Minibinder design against a Saccharomycetaceae PNPOx N-terminal domain protein

The target is the pyridoxamine 5'-phosphate oxidase N-terminal domain-containing protein from Saccharomycetaceae, possibly shown as one domain of the full protein.

Target sequence: MSTVDKFPRGLIDLIKVSKYVHVATCSSSCVPSVSLMNYIYISSSDSFDPTDNNDYVIFATSRHSEKYENMLANPTISLLFHDWLAANSLTPKKATAPSPSSPSSSNNARFVNLLQDLTEGELNQISASIRGVAEIINPLGQESKYYKRLLLRANPDADVFILGSDTVLIKVKMRSAKVSDIDNNTNIYI

Starting binder, a 90-residue minibinder: GGFSDAELKVKLKELLALLREQIRRVDPSEVRLRAMMVEVFALAEEYLGMMNAGVVGEAARITKYLLMRSVRDLYYYIIRNGYYDHHHHQ

The predicted pose of the binder on its target:
Amino acid sequence: MSTVDKFPRGLIDLIKVSKYVHVATCSSSCVPSVSLMNYIYISSSDSFDPTDNNDYVIFATSRHSEKYENMLANPTISLLFHDWLAANSLTPKKATAPSPSSPSSSNNARFVNLLQDLTEGELNQISASIRGVAEIINPLGQESKYYKRLLLRANPDADVFILGSDTVLIKVKMRSAKVSDIDNNTNIYI
Amino acid sequence: GGFSDAELKVKLKELLALLREQIRRVDPSEVRLRAMMVEVFALAEEYLGMMNAGVVGEAARITKYLLMRSVRDLYYYIIRNGYYDHHHHQ
Repeated sequence: MSTVDKFPRGLIDLIKVSKYVHVATCSSSCVPSVSLMNYIYISSSDSFDPTDNNDYVIFATSRHSEKYENMLANPTISLLFHDWLAANSLTPKKATAPSPSSPSSSNNARFVNLLQDLTEGELNQISASIRGVAEIINPLGQESKYYKRLLLRANPDADVFILGSDTVLIKVKMRSAKVSDIDNNTNIYI
Repeated sequence: GGFSDAELKVKLKELLALLREQIRRVDPSEVRLRAMMVEVFALAEEYLGMMNAGVVGEAARITKYLLMRSVRDLYYYIIRNGYYDHHHHQ
């Protein structure tokens, strides 16, 4: 049984389709740090160890980074996932919704209205803060080789970073989630 | 939430028809707009095919998610950039 079975299905779907995650770490002196990372989601069925029943978020970091030092001292971290649009993209222009009217413009109006109807019918814009525990994957082992290959396949544009000599993979076991929807309803999953 | 399966099938069939025409008509210089339309078309075809074949479960959920996100992104790109704006003519 996966440790994330208690999470809502919409959150799992969001984790599986996102390209980036915000990773928050904290020093032993309570100094926070946040950064944006490429990652992969690993279900237990894709785990390097077939007896491991946990699901993981895995990302790469430099062993000289602030987040690496923070995770060494304090492995409790937070992950932020969301699918919200940027605020300026959501600010309505003064565009009139095409009226159901003129035959000469009806297909353009039908097209835009249909996109609007489909967009407004979608209710899975969520934001999720996930608390987890970071584990540093031994960079000299076969587990690191295995997950680097998967991370590169999912993020081919990040090859120079992922294959860097100072690069270490971090495996995050997700413990709990706080999920907010478009109506600002918030639910906690422990 | 959202639409019933029957409602969504009808809307996706209409979307494919309208997108086919819009992709044909879009100005060649609008590379990003056309690419977004093509992406929506491909995902809509895929998901409608899944619905017609009775495919359910994770693969269907993920495809639907990607489709609806691509529709949302296309819609807001159109609105943000004033495409099809009837007030744009001065």

Nobody has measured these affinities: the structures and the binding outcomes on this page are all computed predictions.

1. The first step combined p.Glu58Ala + p.Arg61Lys, both on the binder's third helix. In the starting design, Glu58 formed a salt bridge with the target's Lys16, while Arg61 paired with the target's Asp13 and lay close to its like-charged Arg9. The double replacement was predicted to be deleterious, so the starting design remained the working design. Ala58 had no steady contact with the target, and Lys61 kept only slight ones with Arg9 and Asp13. The likely reason is the loss of charge pairing, although the two changes cannot be separated.

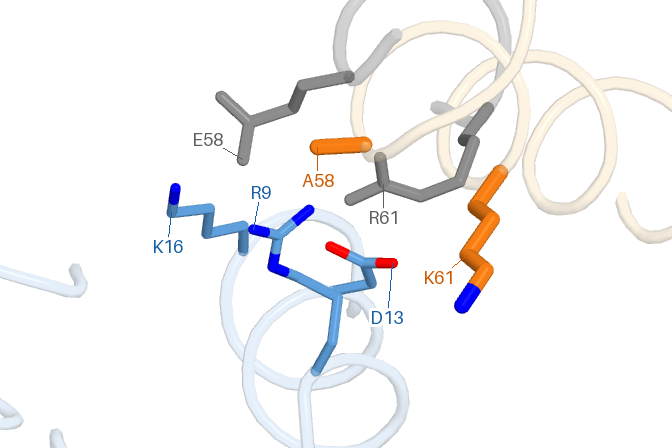
Close-up of p.Glu58Ala + p.Arg61Lys with target residues Arg9, Asp13 and Lys16; the old side chains are gray, the new ones orange and the target's residues blue. These views use one predicted model apiece and draw its polar contacts as dashes; the text goes by what most predictions agree on, which may be fewer bonds.

2. The second step was p.Leu15Val + p.Glu58Leu. Leu15, on the binder's first helix, packed against the target's Leu114; Glu58 was again the partner of the target's Lys16. The modelled interaction became much weaker, and the pair was dropped. Val15 still packed on Leu114 and also reached the target's Leu118, but Leu58 only grazed Asp13 and Lys16. An uncharged leucine cannot pair with a lysine, which may explain much of the loss, though the share due to Val15 is unknown.

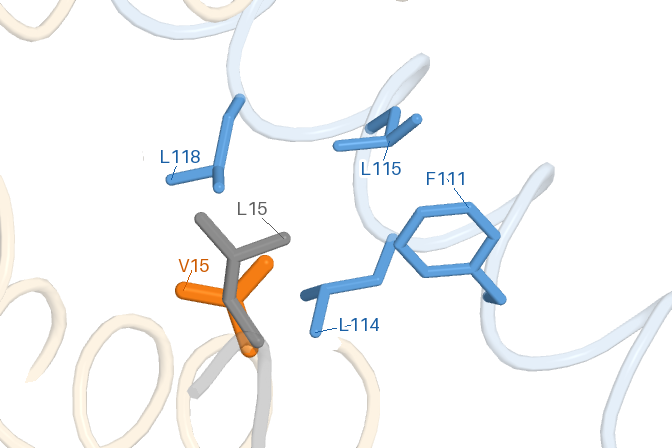
Close-up of p.Leu15Val with target residues Phe111, Leu114, Leu115 and Leu118.

3. The third step was a single replacement, p.Gly49Ala, on the binder's second helix, where Gly49 had no steady contact with the target. It was predicted to be neutral, and the working design was kept. Ala49 made no target contact either, which fits a position lying away from the interface.

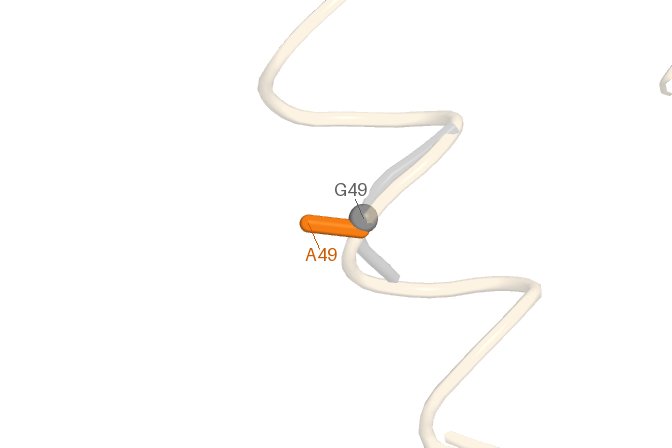
Close-up of p.Gly49Ala, with no target residue close enough to be drawn.

4. Next came p.Gln22Thr + p.Val71His. Gln22, on the first helix, hydrogen-bonded to the target's Asn108 and packed on its Phe111; Val71, on the third helix, sat against the target's Leu115 and Leu118. Together the replacements were expected to reduce affinity, and neither was carried forward. Thr22 kept Phe111 but lost the bond to Asn108. His71 still packed on both leucines and gained hydrogen bonds to Thr119 and to the backbone of Leu115 and Thr119. Those gains did not pay off overall, perhaps because a polar ring suits a leucine-lined surface less well than valine does.

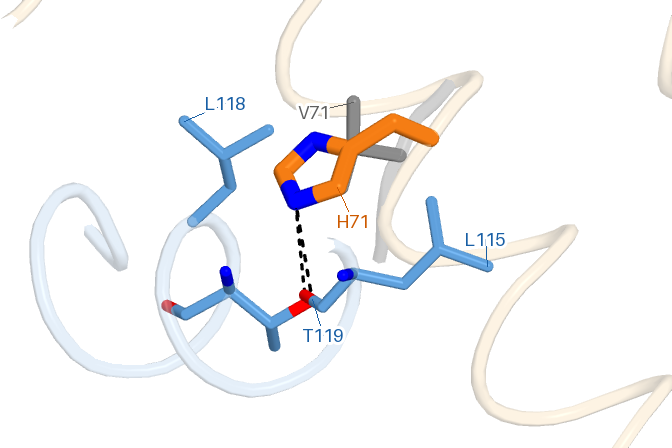
Close-up of p.Val71His with target residues Leu115, Leu118 and Thr119.

5. The fifth step, p.Glu58Met + p.Asp73Trp, changed two third-helix residues. Glu58 held its salt bridge to the target's Lys16, and Asp73 made only slight contact with the target's Leu85. Predicted binding was weaker, and the working design stood. Met58 still packed on Lys16, and Trp73 now packed on Leu85, so contact area alone did not rescue the pair. The missing negative charge opposite Lys16 is a plausible cause, but Trp73 may have contributed.

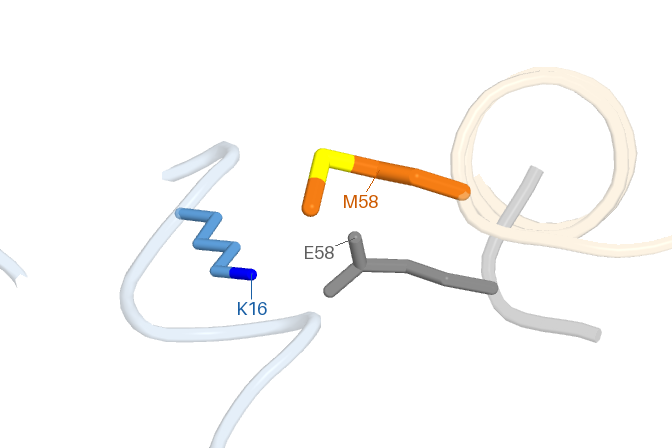
Close-up of p.Glu58Met with target residue Lys16.

6. In step six, p.Leu15Ile + p.Met68Glu, Leu15 again started out packed on the target's Leu114, and Met68, on the third helix, packed on the target's Glu122. The pair was predicted to destabilize the complex and was set aside. Ile15 touched more of the target than leucine had, reaching Phe111, Leu114, Leu115 and Leu118. Glu68, however, placed a second negative charge beside Glu122, and that repulsion is the likelier cost.

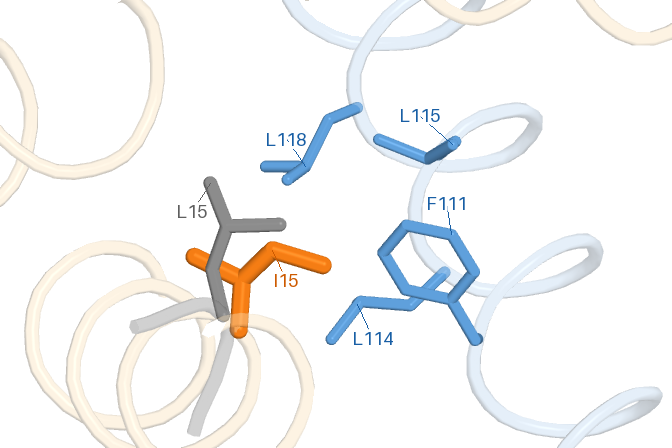
Close-up of p.Leu15Ile with target residues Phe111, Leu114, Leu115 and Leu118.

7. Step seven paired p.Glu14Asp + p.Leu74Ala. Glu14, on the first helix, formed a salt bridge with the target's Arg110 and packed on Leu114; Leu74, on the third, packed on the target's Leu115. The outcome was predicted to be neutral, and the working design did not change. This was despite real losses: Asp14 no longer paired with Arg110, and Ala74 had no steady contact. A new salt bridge between the binder's Arg72 and the target's Asp83 may have made up the difference.

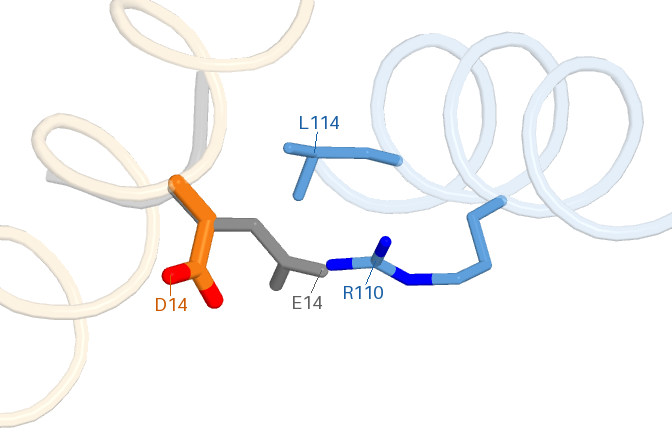
Close-up of p.Glu14Asp with target residues Arg110 and Leu114.

8. The eighth step tested p.Leu66Arg alone. Leu66, on the third helix, packed on the target's Val17. Predicted binding was essentially unchanged, and leucine was retained. Arg66 still packed on Val17, probably through the aliphatic part of its long side chain.

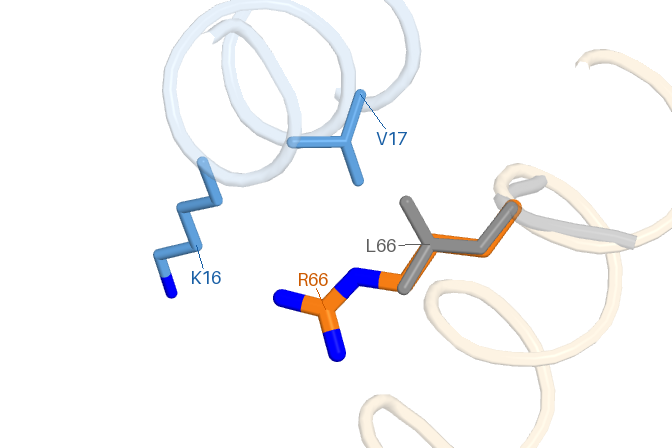
Close-up of p.Leu66Arg with target residues Lys16 and Val17.

9. Step nine was p.Tyr76Phe, near the end of the third helix, where Tyr76 packed on the target's Leu85. This too was predicted to make no real difference, and the tyrosine stayed. Phe76 kept the same packing, suggesting that the aromatic ring matters here more than the hydroxyl.

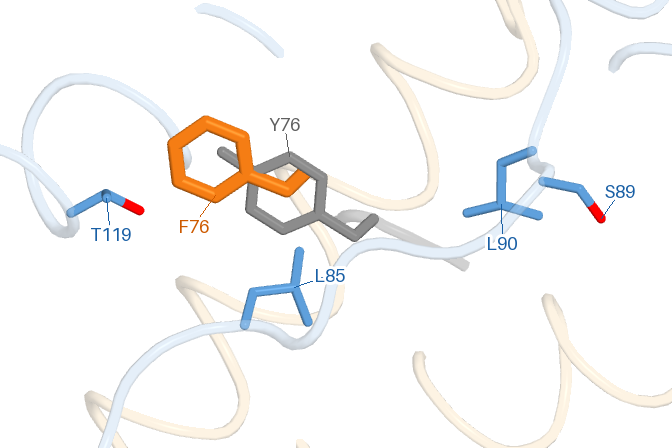
Close-up of p.Tyr76Phe with target residues Leu85, Ser89, Leu90 and Thr119.

10. Step ten replaced a third-helix lysine that had no steady target contact: p.Lys64His. The replacement was predicted to be beneficial, and His64 entered the working design. It hydrogen-bonded to the target's Glu122 and packed on it, while the binder's Leu8 also came to rest on Glu122. A polar ring able to hydrogen-bond is a sensible partner for a carboxylate, and as the only change, p.Lys64His accounts for the gain.

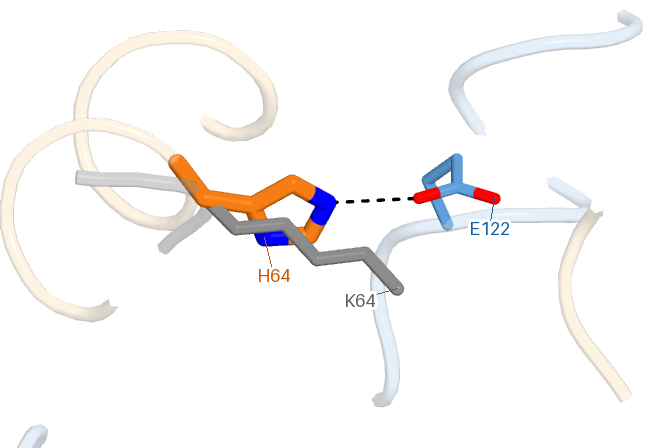
Close-up of p.Lys64His with target residue Glu122.

11. The eleventh step was p.Glu58Leu + p.Asn81His, made on the design with His64. Glu58 still paired with the target's Lys16, and Asn81, at the end of the third helix, had no steady contact. The complex was predicted to be strongly destabilized, and both changes were discarded. Neither new residue had a steady target contact, and the binder's Ile62 lost its packing on Asp13 and Val17. Losing the charge pair with Lys16 is again the simplest reading, since position 81 was out of contact before and after.

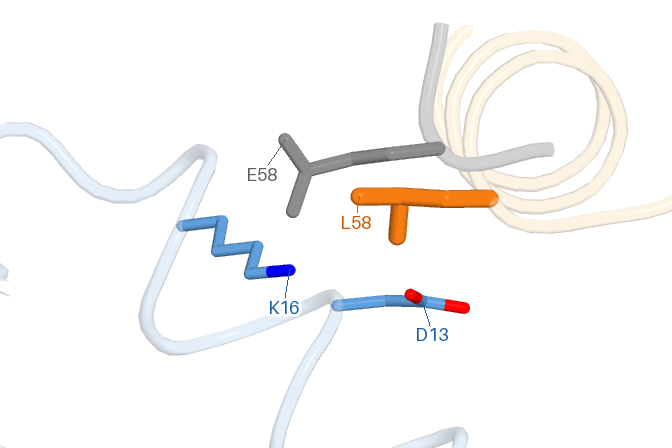
Close-up of p.Glu58Leu with target residues Asp13 and Lys16.

12. Step twelve, p.Glu30Asp + p.Ile62Val, joined a loop residue without steady target contact to a third-helix isoleucine that packed on the target's Asp13 and Val17. The modelled interaction got weaker, so the working design was left alone. Asp30 remained out of contact, and Val62 kept only a light touch on Asp13 and Val17. Valine's smaller side chain probably fills this spot less well.

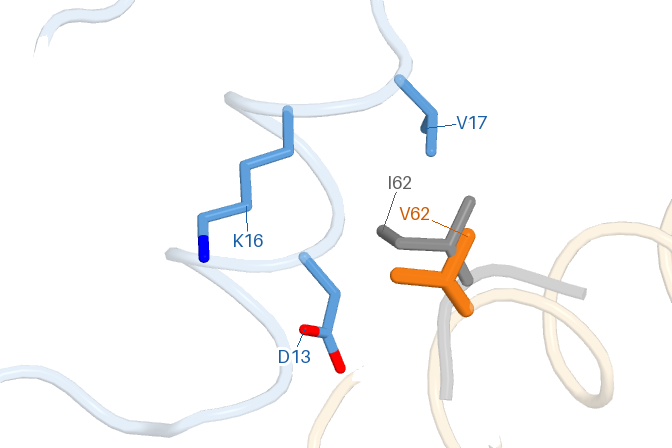
Close-up of p.Ile62Val with target residues Asp13, Lys16 and Val17.

13. Step thirteen was p.Gly2Arg + p.Val31Pro. Gly2, in the N-terminal loop, shared a backbone-to-backbone hydrogen bond with the target's Gly121; Val31, at the second helix, had no steady target contact. The pair was expected to enhance affinity, and both replacements were carried forward. Arg2 kept the bond to Gly121, packed on that residue and added a backbone hydrogen bond to Glu122. Its positive charge may also suit nearby Glu122, though no salt bridge was modelled. Pro31 touched nothing on the target, and its share of the gain is unknown.

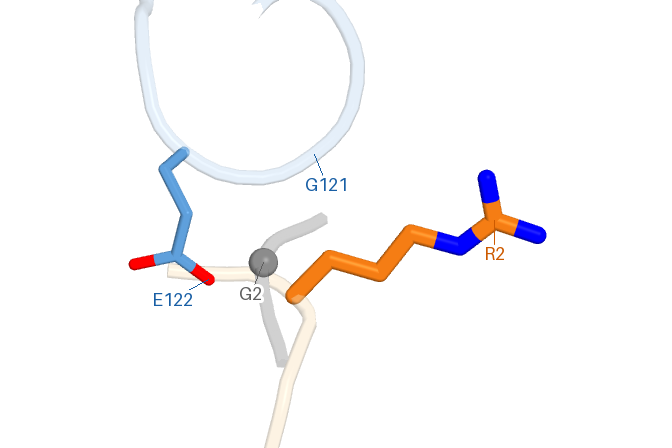
Close-up of p.Gly2Arg with target residues Gly121 and Glu122.

14. Step fourteen joined p.Gln22Arg + p.Tyr84Trp. Gln22 hydrogen-bonded to the target's Asn108 and packed on Phe111; Tyr84, in the C-terminal loop, packed on the target's Asn108, Phe111 and Val112. Predicted binding was stronger, and both changes joined the working design. Arg22 kept the bond to Asn108, added one to the backbone of Asn107 and packed on Asn108 and Phe111. Trp84 held Asn108 and Phe111 but let go of Val112. The longer, polar arginine probably helped by reaching both asparagines, although Trp84 cannot be ruled out as a contributor.

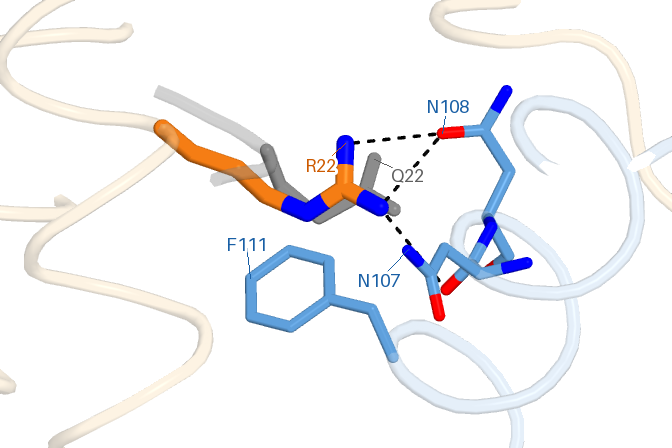
Close-up of p.Gln22Arg with target residues Asn107, Asn108 and Phe111.

15. Step fifteen returned to the third helix with p.Leu74Glu, replacing a leucine that packed on the target's Leu115. It was predicted to be deleterious, and Leu74 was kept. Glu74 lay against Phe111 and Leu115, where a negative charge has little to gain from hydrophobic neighbours. Arg22 also lost its bond to the backbone of Asn107.

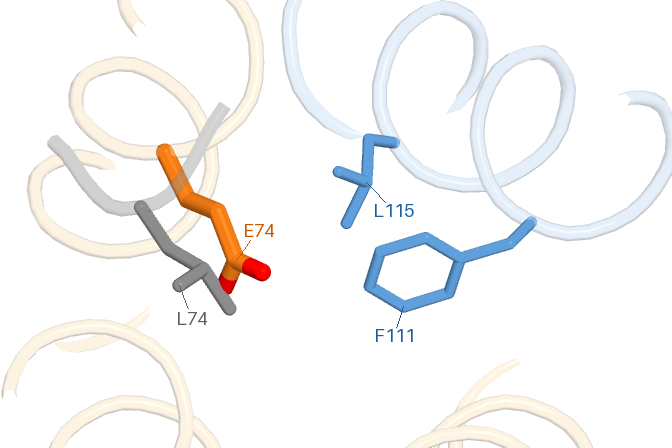
Close-up of p.Leu74Glu with target residues Phe111 and Leu115.

The best design was therefore the one from step fourteen, carrying p.Gly2Arg, p.Gln22Arg, p.Val31Pro, p.Lys64His and p.Tyr84Trp. Its predicted binding was much stronger than that of the starting design, and its modelled interface was confident.

Final binder sequence: GRFSDAELKVKLKELLALLRERIRRVDPSEPRLRAMMVEVFALAEEYLGMMNAGVVGEAARITHYLLMRSVRDLYYYIIRNGYWDHHHHQ

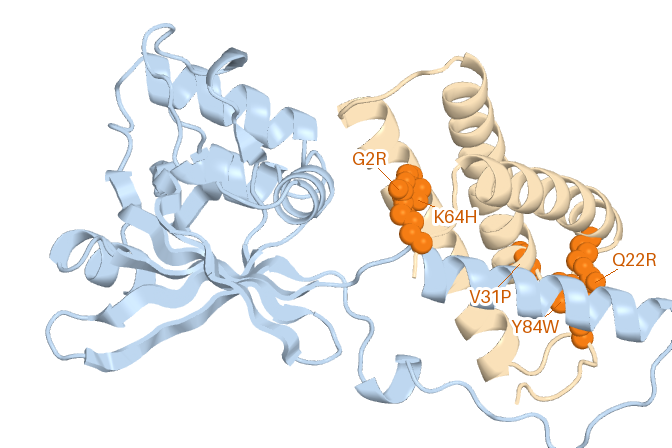
The whole final complex, with the target pale blue, the binder pale orange and the side chains that differ from the start shown as orange spheres.

What this target wants from a binder

The predictions favored a binder whose third helix matched the target's charges. Position 58 called for an acid opposite Lys16: alanine, methionine and leucine all came out worse there, though always alongside a second change. Arginine at 61, facing Asp13, also looked worth keeping, on thinner evidence. Near Glu122, histidine at 64 was the clearest single gain, while an acid at 68 was best avoided.

The target's hydrophobic surface, around Val17, Phe111, Leu114, Leu115 and Leu118, favored nonpolar partners. Leucine at 15, isoleucine at 62 and valine at 71 were the safer choices, but their alternatives were tested only in pairs. At 74 a negative charge was unfavorable, whereas alanine, tested with a change at 14, was tolerated. Position 66 accepted arginine, and 76 needed only an aromatic ring.

Around Asn107 and Asn108, a long polar side chain at 22 was favored over a short one, with arginine in the best design, next to an aromatic residue at 84. What arginine at 2 and proline at 31 each contributed remains open.